The binder covered a largely helical face of a WYL domain-containing protein from Pseudomonadota, a surface rich in aromatic side chains and bordered by polar and charged ones. It was a 90-residue minibinder that met this face mainly through its β-strands. All structures and binding outcomes described here were computed, and none was measured in the laboratory.

Target sequence: MNYAQEQRLRFIDCMLVYYGRIGRKEVCDFFAVSGPTATRDFRLYSEVAPDNLVMDRASKAWIKSARFKRVYQ

Starting binder sequence: MLKPKEGPVEDPKELLEEVLAIIRENPNIIRIQIYPTKDGSAIIAFRDKNGNFYFIPRGISSLKKLKEEELQEKIREVAEEVIKELEKRQ

In silico complex, binder last:
Amino acid sequence: MNYAQEQRLRFIDCMLVYYGRIGRKEVCDFFAVSGPTATRDFRLYSEVAPDNLVMDRASKAWIKSARFKRVYQ
Amino acid sequence: MLKPKEGPVEDPKELLEEVLAIIRENPNIIRIQIYPTKDGSAIIAFRDKNGNFYFIPRGISSLKKLKEEELQEKIREVAEEVIKELEKRQ
Repeated sequence: MNYAQEQRLRFIDCMLVYYGRIGRKEVCDFFAVSGPTATRDFRLYSEVAPDNLVMDRASKAWIKSARFKRVYQ
Repeated sequence: MLKPKEGPVEDPKELLEEVLAIIRENPNIIRIQIYPTKDGSAIIAFRDKNGNFYFIPRGISSLKKLKEEELQEKIREVAEEVIKELEKRQ
């Protein structure tokens, strides 16, 4: 995992902690990356922390789960 | 160097003034986003041209001064002004 991707995963982790939700739009907008890039970031984050995310199908956003544990400090 | 404050701000205007000062003092910042939360806090995220990002959770003490809907609108207005300030660099 390169530095740029690590920063995007740290952002996902932070947004879940403090905001409680995050979608691909937030990653794309903040980092100026493509939709497919953000999709890979969420997939990798879910592989690292499979219990941290719950998909809200209505909003198509990821919600912080009740079992959430910080991946990055 | 970027030196964001921590802790609560009193109202959205104070948040705007702080963010604008950060932008003006730090020419390497290329992106700022402000995410309002339902509990009357705001999250300021900014990224510089070197690939670093900074994430500052700020409580906004004025929840009892503004209704939730008014607070959300004020934070959106802050975000719009911040974006305009950054666009001057482009």

Each trial made one or more swaps in the baseline, the best binder found up to that point, and was judged against it.

The first trial made Y35F, on the binder's second strand, and binding was predicted to be about the same. Tyrosine had rested against target F11, M15 and Y19, and phenylalanine kept M15 and Y19 but lost F11. The hydroxyl seemed dispensable, but removing it brought no gain here, and the starting design remained the baseline.

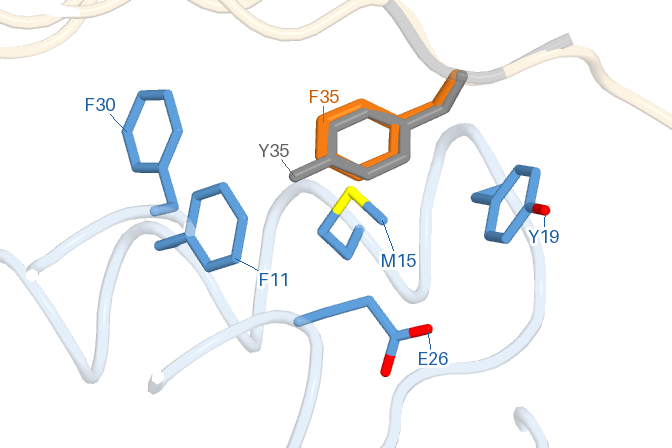
Y35F is shown with the old side chain in gray, the new one in orange, and target residues, including F11, M15 and Y19, in blue. Dashes in these pictures mark polar contacts in a single prediction; the description keeps to bonds found in a majority of the models.

The F53N variant, altered on the fourth strand, was predicted to bind less avidly than the baseline. The phenylalanine had nestled among target Q7, R10, F11 and F30, whereas the variant could not be placed reliably. A small amide was probably a poor substitute for a ring beside these aromatic residues.

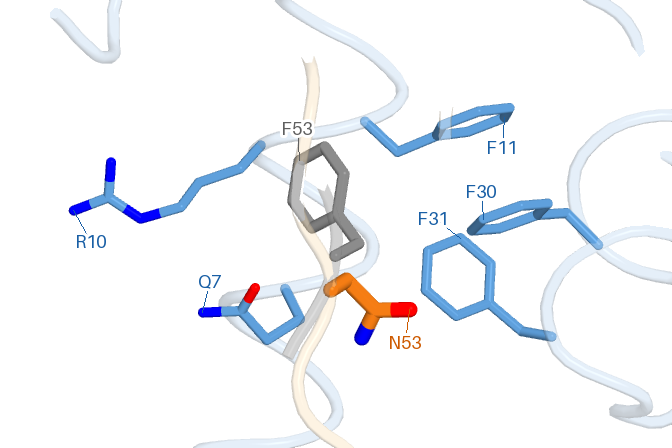
F53N is shown beside target Q7, R10, F11 and F30.

For A45S, on the third strand, we expected weaker binding. Alanine had touched target F30, and with serine the model settled on no clear arrangement. The swap may have buried a hydroxyl without a hydrogen-bond partner.

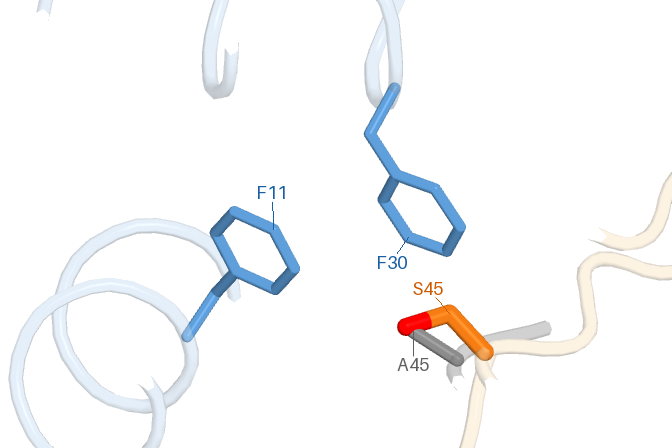
A45S is shown with target F11 and F30.

Binding after P36F, on the second strand, was predicted to be unchanged. Proline had only grazed target Y19, so there may have been little to lose. The variant's placement was uncertain, however, and the swap was not kept.

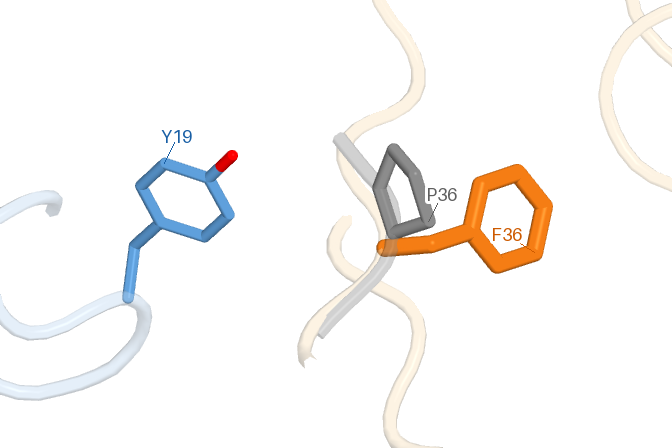
P36F is shown near target Y19.

The Y35G variant was modelled as binding less avidly. Glycine removed the ring that had covered target F11, M15 and Y19, and no dependable complex emerged. Since phenylalanine had been tolerated, the ring appeared to matter more than its hydroxyl, although glycine could also have loosened the strand.

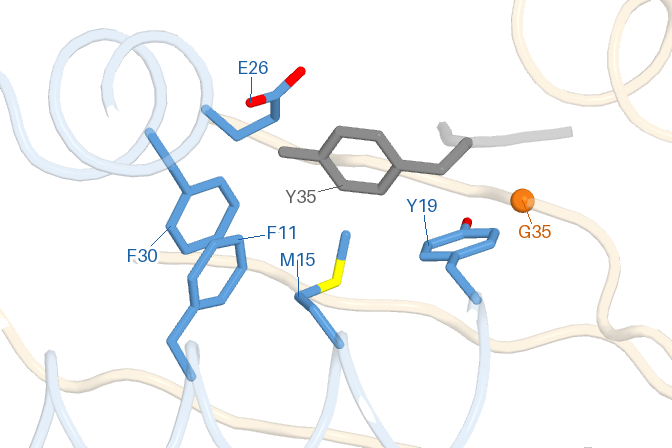
Y35G is shown against target F11, M15 and Y19.

For R31M, R47F and F55L together, on the second, third and fourth strands respectively, we expected weaker binding. Binder R31 and R47 had hydrogen-bonded to the backbone of target D29 and F30, in that order, while F55 had lain against target F11, C14, M15 and Y18. Neither replacement for arginine could donate such a bond, but with no reliable complex and simultaneous swaps, the cause stayed open.

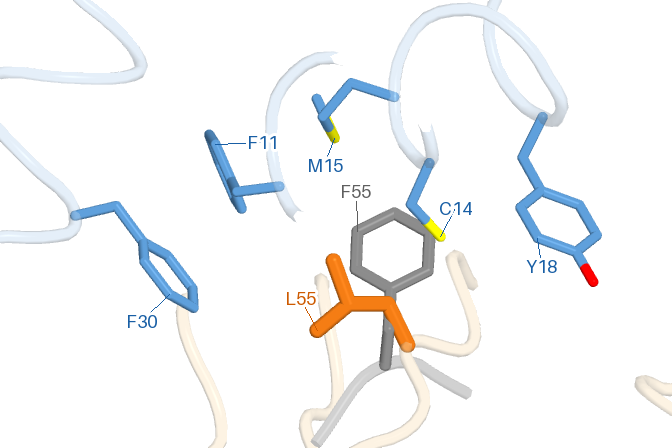
F55L is shown with target F11, C14, M15 and Y18.

Binding after F53E was computed to be weaker. Glutamate might in principle have paired with target R10, but the variant found no convincing fit. Losing the ring and placing a charge beside target F11 and F30 probably outweighed any such attraction.

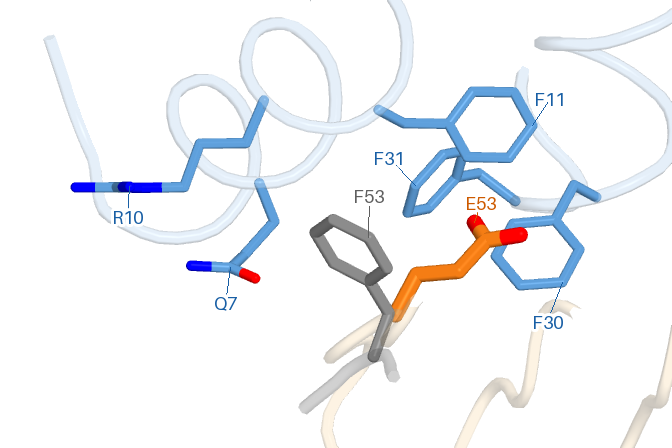
F53E, laid onto the earlier design's pose, is shown with target R10, F11 and F30.

The F53Y variant was predicted to bind less avidly, and its position on the target was unresolved. Tyrosine preserved the ring, so aromatic character alone was insufficient. The site among target Q7, R10, F11 and F30 may have lacked room or a partner for the hydroxyl.

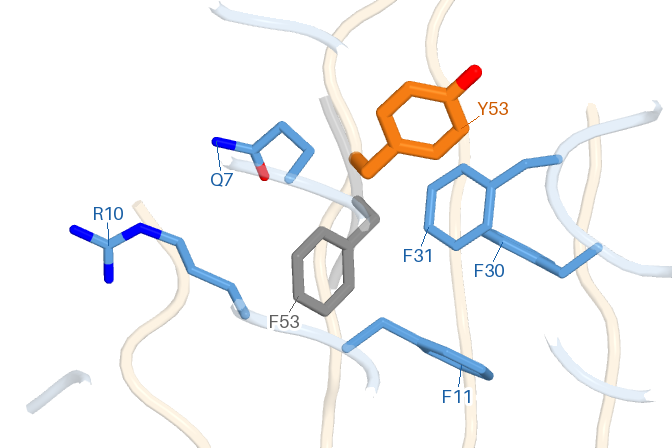
F53Y is shown among target Q7, R10, F11 and F30.

For P57I, on the fourth strand, we expected stronger binding, and this variant became the baseline. Isoleucine leaned on target Y18 as proline had, while binder P4, in a loop, now reached Y18 too and binder Y35 lost touch with target F11. A branched hydrocarbon may have covered Y18 better, or suited the strand better than proline.

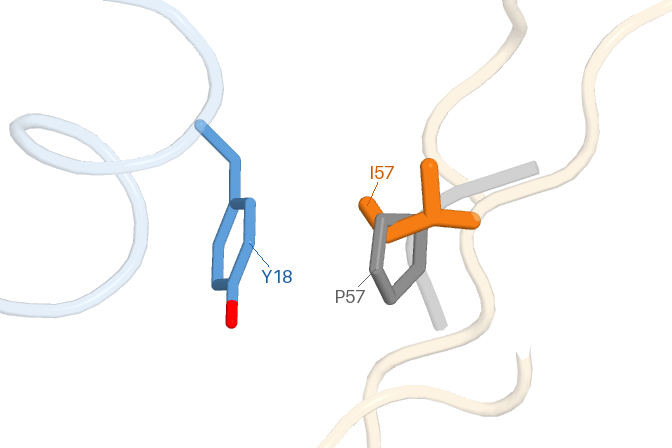
P57I is shown against target Y18.

Binding after P4K, L20E and R47K was predicted to be weaker than that of the new baseline. The swaps replaced the binder's loop proline on target Y18, a first-helix leucine with no stable target contact, and the arginine that bonded to the backbone of target F30 and lay against F30 and F31. The complex was too uncertain to show which mattered.

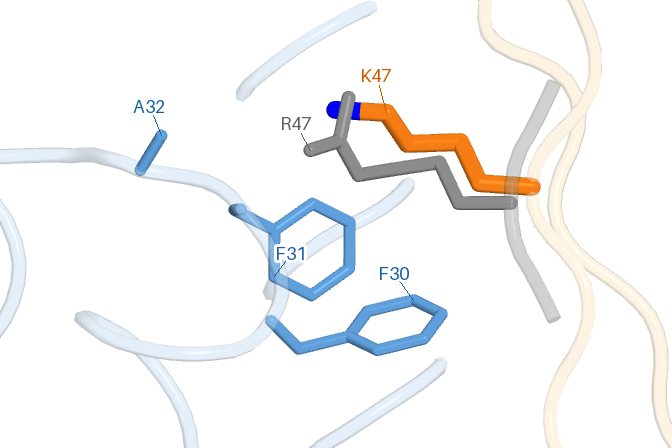
R47K is shown with target F30, F31 and A32.

The variant combining Q33F and Y35V on the second strand with I43S on the third was predicted to bind far less avidly. Binder Q33 had touched target F30, Y35 had touched M15 and Y19, and I43 had touched Y18 and Y19. No trustworthy complex remained. Shrinking both side chains at target Y19 was a plausible cause, though crowding by the new phenylalanine was also possible.

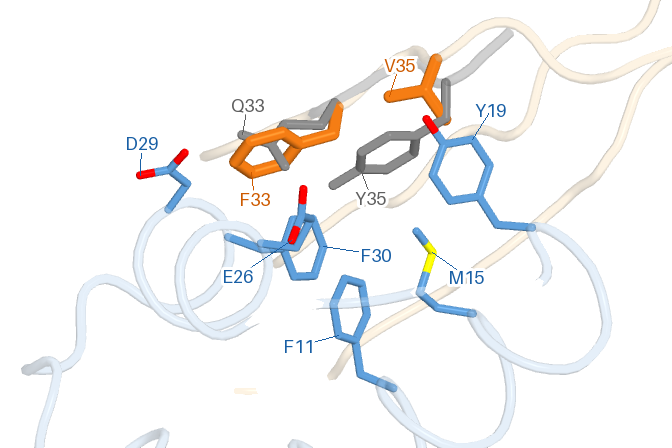
Y35V and Q33F, laid onto the earlier design's pose, are shown with target M15, Y19 and F30.

For L2M, A45I and F46V, we expected weaker binding. Binder position 2, in a loop, still made no lasting contact, and position 46, on the third strand, still only brushed target F30. Isoleucine at 45 extended beyond target F30 to F11 and M15, but binder F53 lost target C14. The extra bulk may have displaced its neighbours, or the smaller residue at 46 may have unsettled the fold.

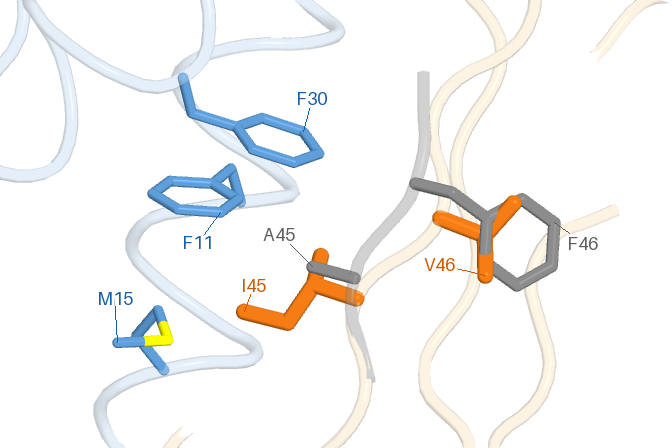
A45I and F46V are shown with target F11, M15 and F30.

Binding after F53Y, now tried alongside I57, was predicted to be far weaker. In this baseline the phenylalanine touched target C14 as well as Q7, R10, F11 and F30. Tyrosine again gave no reliable complex, reinforcing the inference that the site disfavored a polar tip.

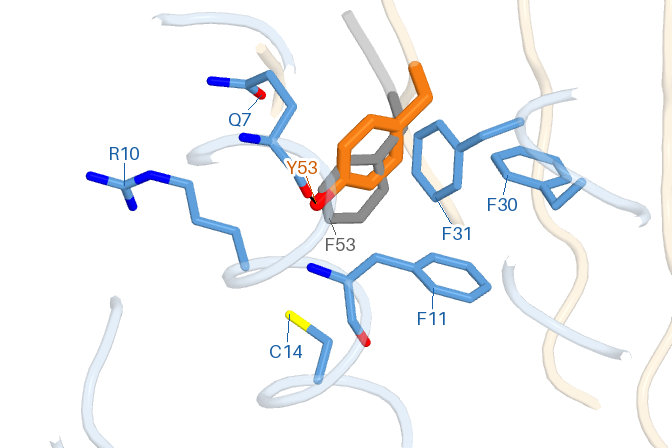
F53Y is shown with target R10, F11, C14 and F30.

The I43S variant was modelled as binding less avidly. Isoleucine had spanned target Y18 and Y19, whereas serine scarcely reached Y18. Binder P4 also lost target Y18, and binder F55 lost target F11, suggesting that nonpolar bulk at 43 helped seat the surrounding interface.

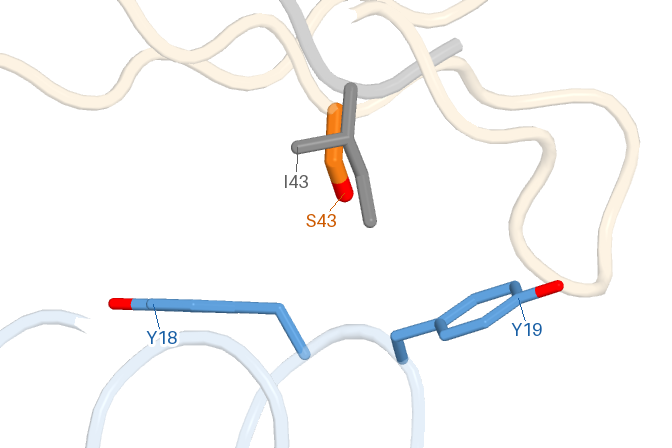
I43S is shown beside target Y18 and Y19.

For R31Q, we expected weaker binding. Arginine had bonded to the backbone of target D29 and rested on F30, and the variant had no well-defined placement. Shorter and neutral, glutamine may have lacked the reach or charge suited to this acidic edge.

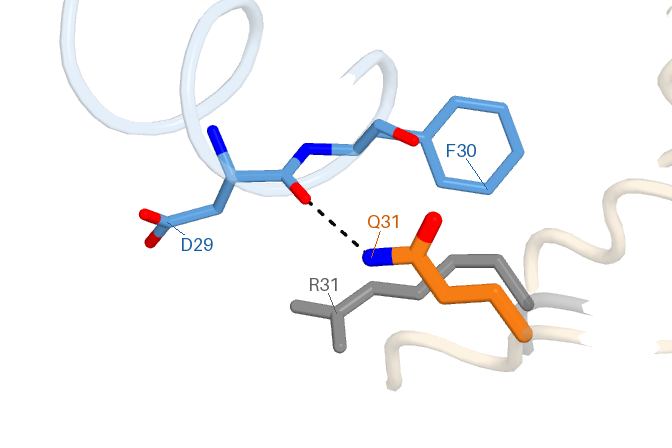
R31Q is shown with target D29 and F30.

Binding after Y35F, repeated in the I57 background, was predicted to be far stronger, and the swap was carried forward. Phenylalanine kept target M15 and Y19 and recovered F11. Binder F53 gained target F31 and traded its packing on target Q7 for a hydrogen bond to it through the binder backbone, while binder F55 lost target F11 and M15. The same swap had been neutral earlier, so its value apparently depended on how the rest of the binder sat.

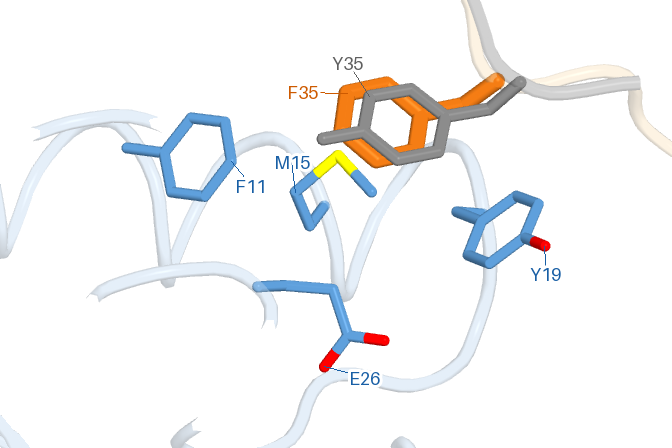
Y35F is shown against target F11, M15 and Y19.

The variant with R31K, Q33V and F55I was predicted to bind more avidly and became the baseline. Binder R31 had by then been touching only target F30, and lysine added packing and a salt bridge with target D29. Valine kept target F30, while isoleucine kept C14 but gave up Y18. Binder F35 gained target E26, and binder F53 lost its bond to target Q7 and its contact with F31. The charge pair and the strand-favoring branched residues could each have helped, but none was tested alone.

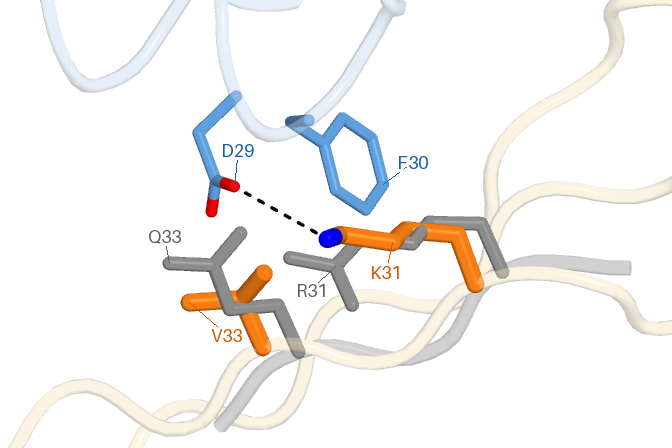
R31K and Q33V are shown with target D29 and F30.

For G51A, on the fourth strand, we expected stronger binding, and the swap was retained. Glycine had only skimmed target Y3 and Q7. Alanine settled against target A4 and Q7, and binder N52 began to pack against target Y3. The methyl group probably filled a small gap at the rim.

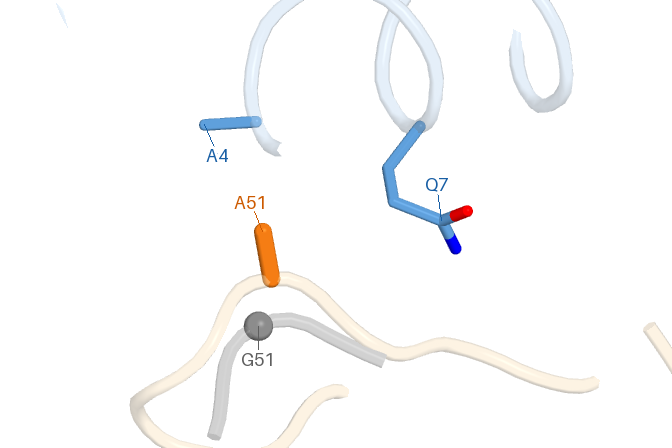
G51A is shown beside target A4 and Q7.

Binding after V33I, R47V and N50Y was predicted to be far weaker. Isoleucine still met target F30, and position 50, in a binder loop, remained only marginally in touch with target Y3. Valine at 47 kept target F30 and F31 but lost the hydrogen bond to the F30 backbone. Binder K31 also lost its salt bridge and packing with target D29, and binder F35 lost target F11. The missing polar anchors offered a likely explanation, though no single swap could be blamed.

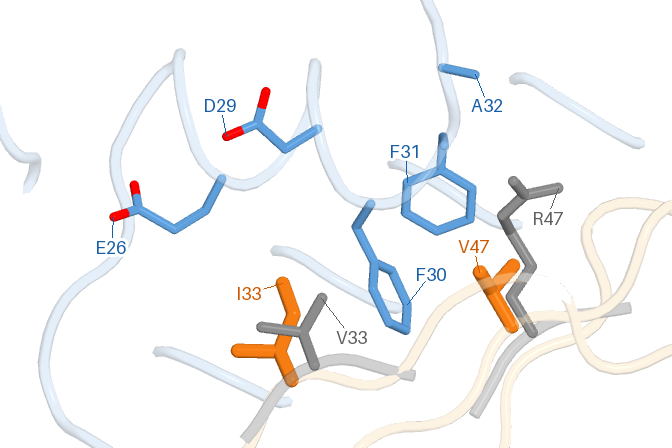
R47V and V33I are shown with target D29, F30 and F31.

The best design overall therefore carried R31K, Q33V, Y35F, G51A, F55I and P57I. It was predicted to bind far more strongly than the starting design, with a confidently modelled interface.

Final binder sequence: MLKPKEGPVEDPKELLEEVLAIIRENPNIIKIVIFPTKDGSAIIAFRDKNANFYIIIRGISSLKKLKEEELQEKIREVAEEVIKELEKRQ

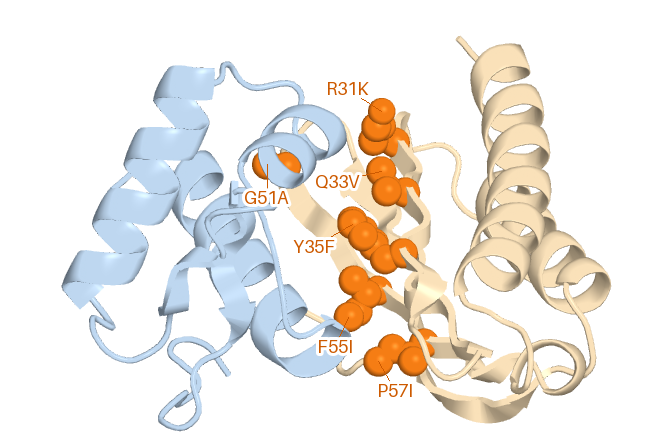
The final complex is shown with the target in pale blue, the binder in pale orange, and side chains that differ from the start as orange spheres.

Taken together, the predictions favored a closely fitted nonpolar centre with polar anchors at its edge. Phenylalanine was preferred at binder position 53, against target R10, F11, C14 and F30, and in the later background at 35, against target F11, M15, Y19 and E26. Isoleucine suited binder positions 43 and 57, where it joined binder P4 and T37 in covering target Y18 and Y19. Alanine suited position 45 against target F30 and position 51 against target A4 and Q7, while binder V33 and I55 were supported only as part of a group. At the edge, the favored design paired binder K31 with target D29, and hydrogen-bonded binder R47 to the target F30 backbone and binder N52 to target Y3. The predictions argued against polar side chains at 43, 45 and 53, against removing the ring at 35, and against losing the positive charge at 31. Replacing R47 or enlarging A45 also appeared unfavorable, although both were tried only alongside other swaps.